The binder covers a surface of phosphoribosyl-AMP cyclohydrolase made mostly of loops, where an extended, largely hydrophobic stretch lies alongside a patch of charged and polar side chains. All structures and outcomes described here are predictions from a structural model, plausible but untested by experiment.

Target sequence: MSPGNLPPFSDSKAPLRVFDLLKRSHDGLVPTIVQDADTHQILMFAWMNDEALRATLTTGQAHFFSRSRNALWHKGATSGHTQTVVEVRLDCDADVLLVRVRQLGGACHMGYRSCFFRTVAADGRVEIADLPVFQPETVYRPTKNFPP

Starting binder, a 94-residue minibinder: GKYEGKEMKFLAKALGLKNLDELNKLLDKLKTPKEALKFLKNNKTFKKLSKPQQQIVMGMLQIIIQYTQAGKSPKKIQKIVEEFYGPYVKKYVQ

Folding the sequences together gives this model.
């Protein structure tokens, strides 16, 4: 028996090791679930490529890959509605990421804290379940100051 | 009371409440966003607010309700509300 079972190596290269484990789609993307670290609410679903994951891990701020813009997206860089990373988890097959965050403001461009603000009943009826936390017009205009 | 500070005083005033004790009692009763929306639709003081003020009130209630459901203390919830809404409330409580 090894007399010195050392604690697991605290690997300063942890971002590099995760990239070896990830199983990406053919487009180089990994589905990512974002969860509120305090409430456990699922806030949004997005895609990460390697650049987005590296930026997320190195800055502590959630970054994603925008398929519609084909570009890196720093969540909340313009709006101020940032997502500060508390923890990143990899699923059992290493093909999905879970990012637990402390979010300022909302995840949804429509003004809600979560993108999943509508419920679907068994009969297919859709209802808004949440109150909005901001008005989109006050955040996504060229002058982004909150109006008087 | 549980909740204190200028942001909570703004919320109480925006809902037509006399003081923070009334606000704390209301917040104990509002358990879901749906209940809060129903309350707001029937609140004359709220309905007279500007759209930006109405949005601040709705957002505060959403945060308070959701974090309360998650078992967070009023002290922590108040800090979260102050962090996000403090800059927006500033001109209404001076």
């Amino acid at each position: 028996m090894s007399p010195g079972n050392l604690p697991p190596f605290s690997d300063s290269k942890a971002p590099l090791r995760v990239f070896d484990l990830l199983k990406r789609s053919h487009d180089g993307l990994v589905p990512t679930i974002v969860q509120d670290a305090d409430t456990h609410q699922i806030l949004m679903f997005a895609w990460m490529n390697d650049e987005a994951l590296r930026a997320t891990l190195t800055t502590g701020q959630a970054h994603f890959f925008s398929r519609s813009r084909n570009a890196l997206w720093h969540k909340g860089a313009t709006s101020g509605h940032t997502q500060t990373v508390v923890e990143v988890r990899l699923d059992c097959d290493a093909d999905v990421l879970l990012v637990r965050v402390r979010q300022l403001g909302g995840a949804c461009h429509m003004g809600y804290r979560s993108c999943f603000f509508r419920t679907v009943a068994a009969d297919g009826r859709v209802e808004i379940a949440d109150l909005p936390v901001f008005q989109p017009e006050t955040v996504y205009r060229p002058t982004k100051n909150f109006p008087p | 009371g549980k909740y204190e500070g200028k942001e909570m005083k703004f919320l109480a005033k925006a809902l037509g409440l006399k003081n923070l004790d009334e606000l704390n009692k209301l917040l104990d009763k509002l358990k879901t966003p749906k209940e809060a929306l129903k309350f707001l639709k029937n609140n004359k003081t709220f309905k007279k607010l500007s759209k930006p003020q109405q949005q601040i009130v709705m957002g505060m209630l959403q945060i308070i309700i959701q974090y309360t459901q998650a078992g967070k203390s009023p002290k922590k919830i108040q800090k979260i509300v102050e962090e996000f809404y403090g800059p927006y409330v500033k001109k209404y409580v001076q």

At the outset, binder helix 5 runs along target residues D130 to Q135 and reaches D38, T39 and R113. Helix 3 touches the target around D130 and L131, while helix 6 meets D38 and L104. Each step makes one or more swaps in the parent, the best binder up to that point.

## Step 1: Q55I

Taken on its own, Q55I is predicted to favor binding. The glutamine, in helix 5, lies against target P132, F134 and Q135 and hydrogen-bonds to the P132 backbone. Isoleucine gives up that bond but keeps the packing, and binder M58 gains contact with target L131. A nonpolar side chain probably suits this proline and phenylalanine surface better. Q55I is carried forward.

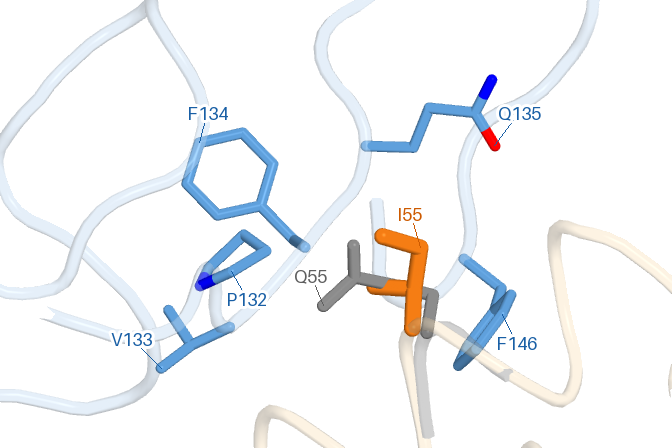
Q55I beside target P132, F134 and Q135, with the old side chain gray, the new one orange and target residues blue. Each close-up shows one of several predicted models, with close polar atoms joined by dashes; the discussion ignores those that don't recur across predictions.

## Step 2: Q62N

For Q62N, the computed binding verdict is strongly unfavorable. In the parent, Q62 of helix 5 rests on target D130, L131 and V133 and hydrogen-bonds to the L131 backbone. With asparagine, the model cannot place the binder reliably. The amide survives but sits one methylene closer to the helix, which may leave it short of its partner. The parent stays.

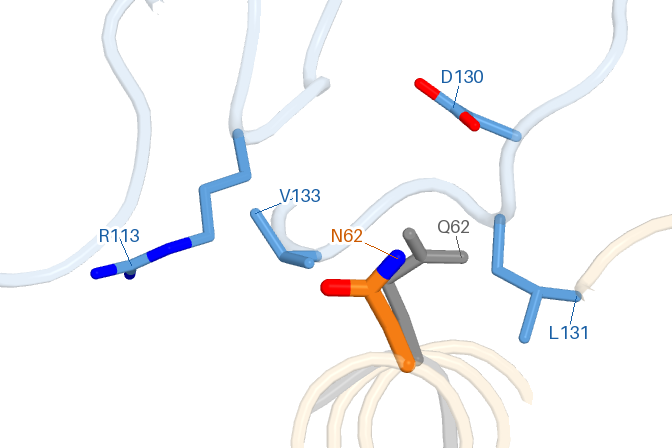
Q62N with target D130, L131 and V133.

## Step 3: L61F, Q66F and K72R

The modelled effect of L61F, Q66F and K72R is reduced target engagement. In helix 5, position 61 only grazes target L131 with either side chain, and F66 trades a hydrogen bond to target Q41 for packing against it. In the following loop, R72 adds a salt bridge and a backbone hydrogen bond with target D38. Binder Y67, however, loses its packing on target R113. No single swap can be blamed, and none is kept.

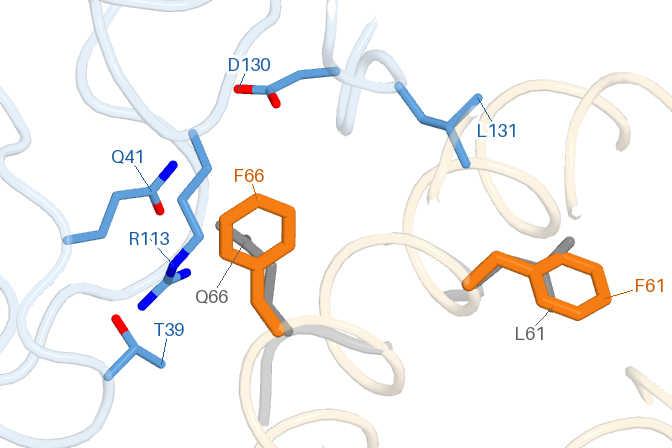
Q66F and L61F with target T39, Q41, R113 and L131.

## Step 4: Q62D

Under Q62D, predicted affinity falls sharply. The glutamine's contacts with target D130, L131 and V133 give way to a complex too uncertain to interpret. Aspartate is short like asparagine, so lost reach could explain both results. It also lacks an amide hydrogen to donate and would bring negative charge near target D130. Q62 is retained.

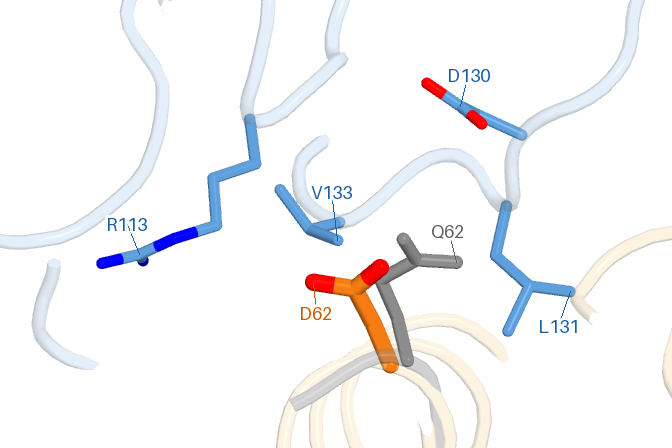
Q62D with target R113, D130, L131 and V133.

## Step 5: P33K, I56M and Q66H

The set P33K, I56M and Q66H is expected to bind far less well than the parent. Beforehand, P33 in helix 3 sits against target D130, Q66 hydrogen-bonds to target Q41, and I56 has no consistent partner on the target. The variant has no dependable bound arrangement, so contacts cannot reveal the cause. All three swaps are dropped.

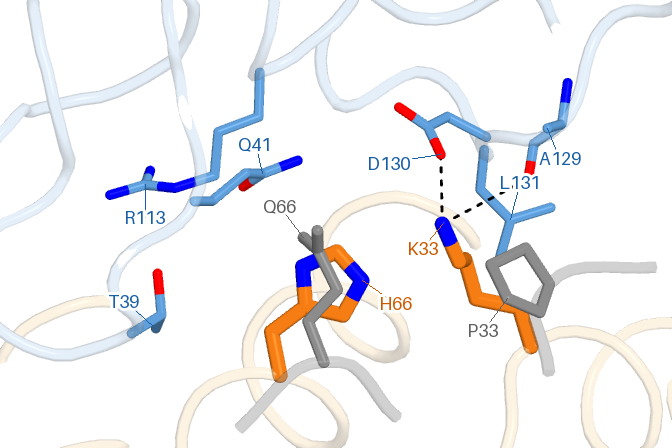
P33K and Q66H with target T39, Q41, D130 and L131.

## Step 6: K72Q and K76Y

Given K72Q and K76Y, the binder is predicted to bind better. Both lysines face target D38, with K72 packing against it and K76, in helix 6, forming a salt bridge. Now Q72 hydrogen-bonds to the D38 backbone, and Y76 both hydrogen-bonds to and lies against that aspartate. Binder Y67 loses its bond to target D36. Directional bonds and a ring's surface may serve here better than flexible charges, although the two swaps are not separated. Both enter the parent.

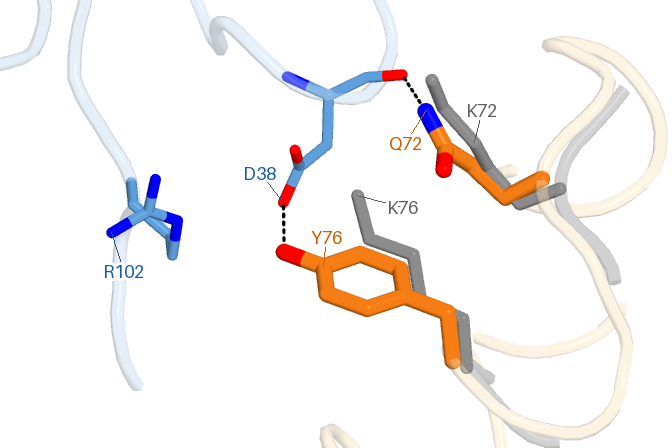
K76Y and K72Q with target D38 and R102.

## Step 7: L37I, I55F and M60I

Taken together, L37I, I55F and M60I appear binding-neutral in the model. Position 37, in helix 3, keeps its contact with target L131, and position 60 has no lasting target contact either way. F55 still covers target P132 and F134 but touches Q135 and P136 in place of F146 and P148. Elsewhere, binder K34 gains a salt bridge to target E127 and binder I63 meets target R113, while binder P33 leaves target D130. These shifts may offset one another. The parent is unchanged.

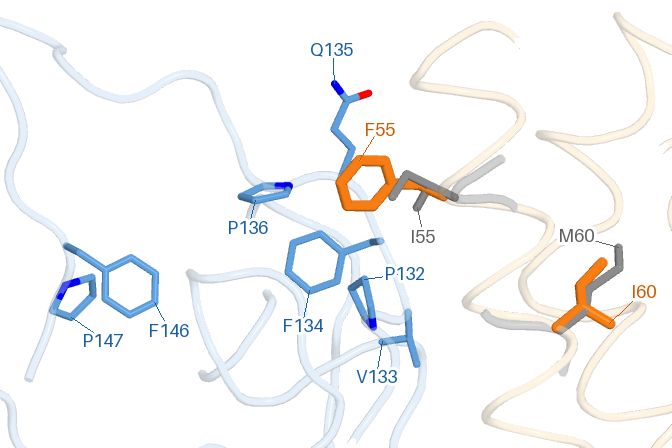
I55F and M60I with target P132, F134, Q135, P136 and F146.

## Step 8: I55F, Y67F and F84N

Looking at I55F, Y67F and F84N, the predicted verdict is favorable. F55 again spreads over target P132, F134, Q135 and P136. F67, in helix 5, stays against target D38, T39 and R113 but loses the tyrosine's hydrogen bond to R113. In helix 6, N84 gives up the ring's contacts with target H81 and P147, keeps L104, and hydrogen-bonds to the G105 backbone.

A small polar residue may fit this target loop well, though the gain cannot be assigned to one swap. It comes despite lost packing by binder M58, E83 and Y88. All three swaps are carried forward.

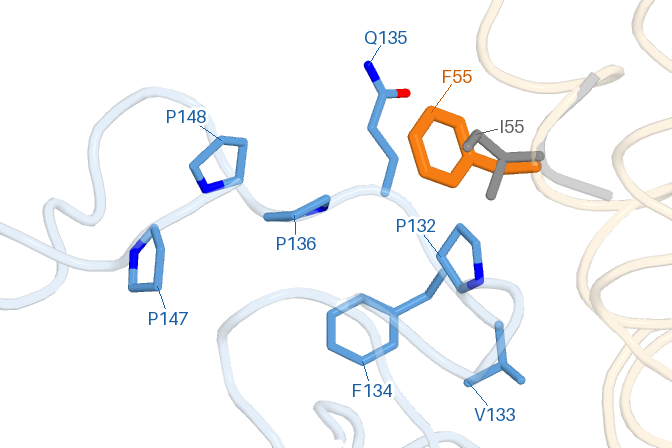
I55F with target P132, F134, Q135 and P136.

## Step 9: F67Y

With F67Y, computed target engagement is comparable to the parent's. The restored hydroxyl hydrogen-bonds to target R113 in place of the ring's packing there, while contacts with target D38 and T39 persist. Either aromatic seems adequate, which suggests that the previous gain owes more to positions 55 and 84. F67 remains.

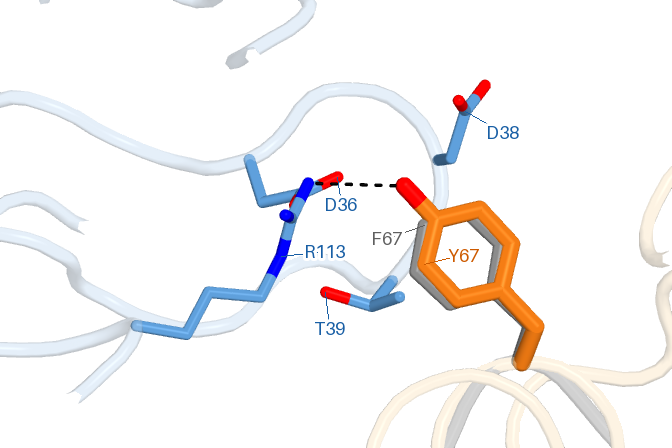
F67Y with target D38, T39 and R113.

## Step 10: Q66V

Under Q66V, modelled affinity holds steady. Valine keeps the contact with target T39 and forfeits the hydrogen bond to target Q41. That bond therefore seems dispensable, and its loss alone is unlikely to explain steps 3 and 5. The parent keeps Q66.

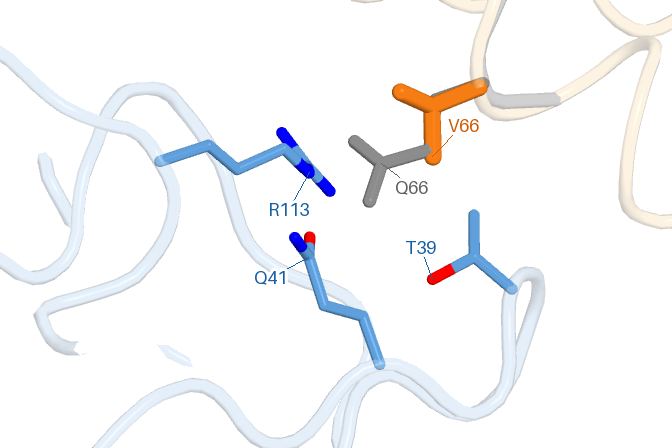
Q66V with target T39, Q41 and R113.

## Step 11: K51Y

K51Y roughly matches the parent in predicted binding. Lysine and tyrosine alike only brush target Q135 from helix 5, so the position is probably too peripheral for its chemistry to matter much. The swap is not adopted.

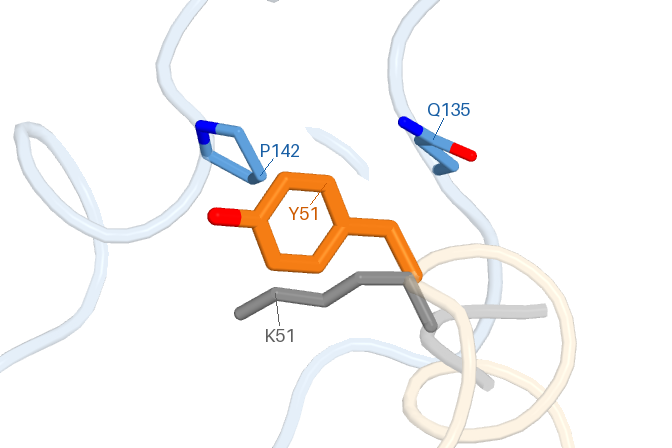
K51Y with target Q135 and P142.

## Step 12: F55K

If the binder is given F55K, it is expected to bind much worse. Of the ring's partners, target P132, F134, Q135 and P136, lysine keeps only Q135. A flexible, charged side chain apparently cannot cover this hydrophobic patch, consistent with step 1. F55 stays.

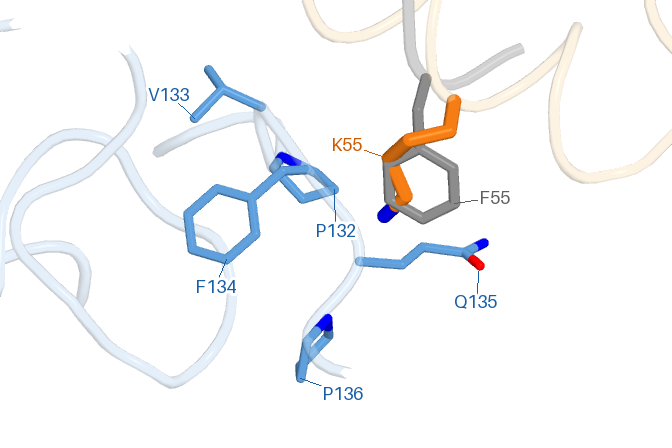
F55K with target P132, F134, Q135 and P136.

## Step 13: P33D, K51Y and F55Y

In combination, P33D, K51Y and F55Y are predicted to disfavor binding strongly. D33 hydrogen-bonds to the target L131 backbone but places its negative charge close to target D130. Y51 now reaches target R141 and P142, and Y55 adds P142 to the phenylalanine's contacts.

Despite further packing gains elsewhere, binder Q62 loses both its contact with D130 and its bond to the L131 backbone, and binder Q66 leaves target T39. Charge repulsion and disruption of Q62 are plausible causes, though neither is isolated. The set is discarded.

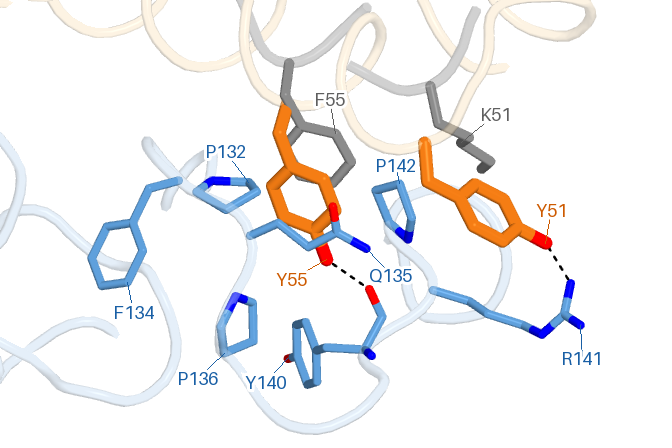
F55Y and K51Y with target P132, F134, R141 and P142.

## Step 14: F55Y and L61A

For F55Y with L61A, the computed verdict is neutral. Tyrosine covers the same target residues as phenylalanine, P132 and F134 to P136, and alanine, like leucine, scarcely meets target L131. Since F55Y is tolerated here and K51Y in step 11, P33D becomes the likeliest source of the loss in step 13. The parent stands.

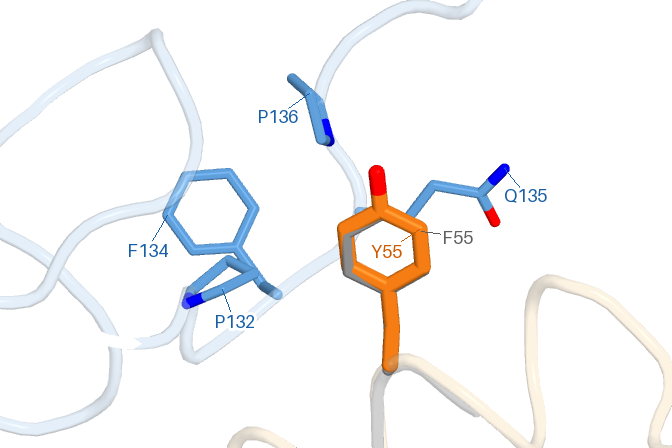
F55Y with target P132, F134, Q135 and P136.

## Step 15: Q66V, Q72M and N84D

The predicted effect of Q66V, Q72M and N84D is greatly reduced engagement. V66 again touches target T39 without bonding to Q41. M72 rests on target D38 but loses the bond to its backbone. D84 loses the bond to the target G105 backbone and makes only marginal contact with L104, G105 and R113. New packing by binder M58, I63 and E83 does not compensate. Because Q66V alone is neutral, the loss probably stems from removing one or both amides at 72 and 84. None of these swaps is kept.

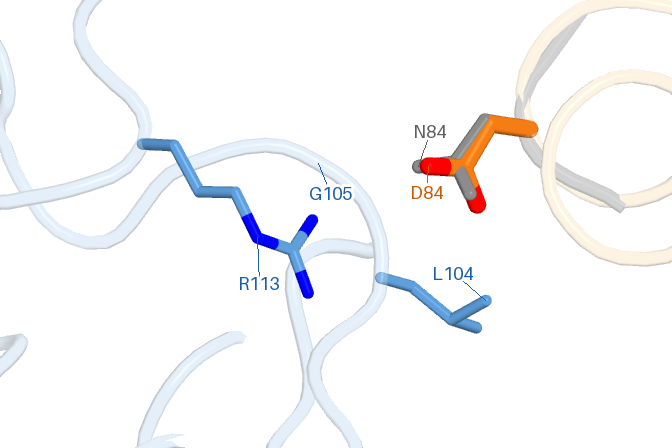
N84D with target L104, G105 and R113.

## What the target wants

The best design is that of step 8, which differs from the start by Q55F, Y67F, K72Q, K76Y and F84N. Its interface is modelled with confidence, and it is predicted to bind far better than the starting binder.

Final binder: GKYEGKEMKFLAKALGLKNLDELNKLLDKLKTPKEALKFLKNNKTFKKLSKPQQFIVMGMLQIIIQFTQAGQSPKYIQKIVEENYGPYVKKYVQ

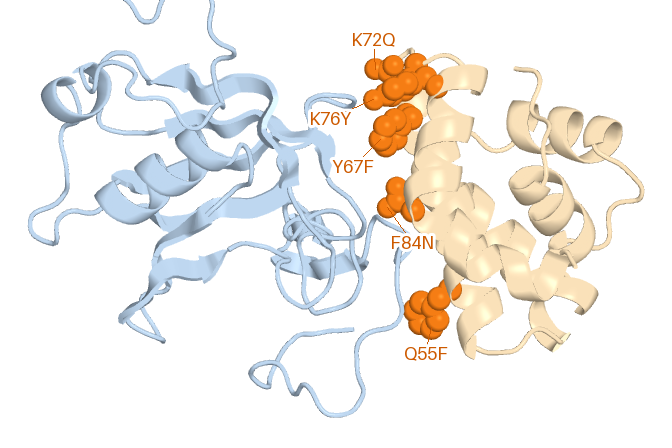
The final complex, with the target pale blue, the binder pale orange and side chains that differ from the start as orange spheres.

Along the target's extended stretch, the predictions favor glutamine at binder position 62, bonded to the L131 backbone, and a hydrophobic or aromatic residue at 55, covering P132 and F134. Binder P33, L37 and M58 add packing, while G59 and Y85 hydrogen-bond to the backbones of target P132 and V133.

Around target D38, they favor an aromatic ring at binder position 67 and the pairing of Q72 with Y76, which in the final model also bonds to target R102. Asparagine at binder position 84 appears to suit the target G105 backbone. Binder positions 51, 61 and 66 seem more permissive, tolerating tyrosine, alanine and valine, respectively.

The predictions argue against shortening binder Q62 or placing lysine at 55. Less certainly, since these swaps come only in combinations, they also discourage an acid at binder position 33, beside target D130, and giving up the amides at 72 and 84.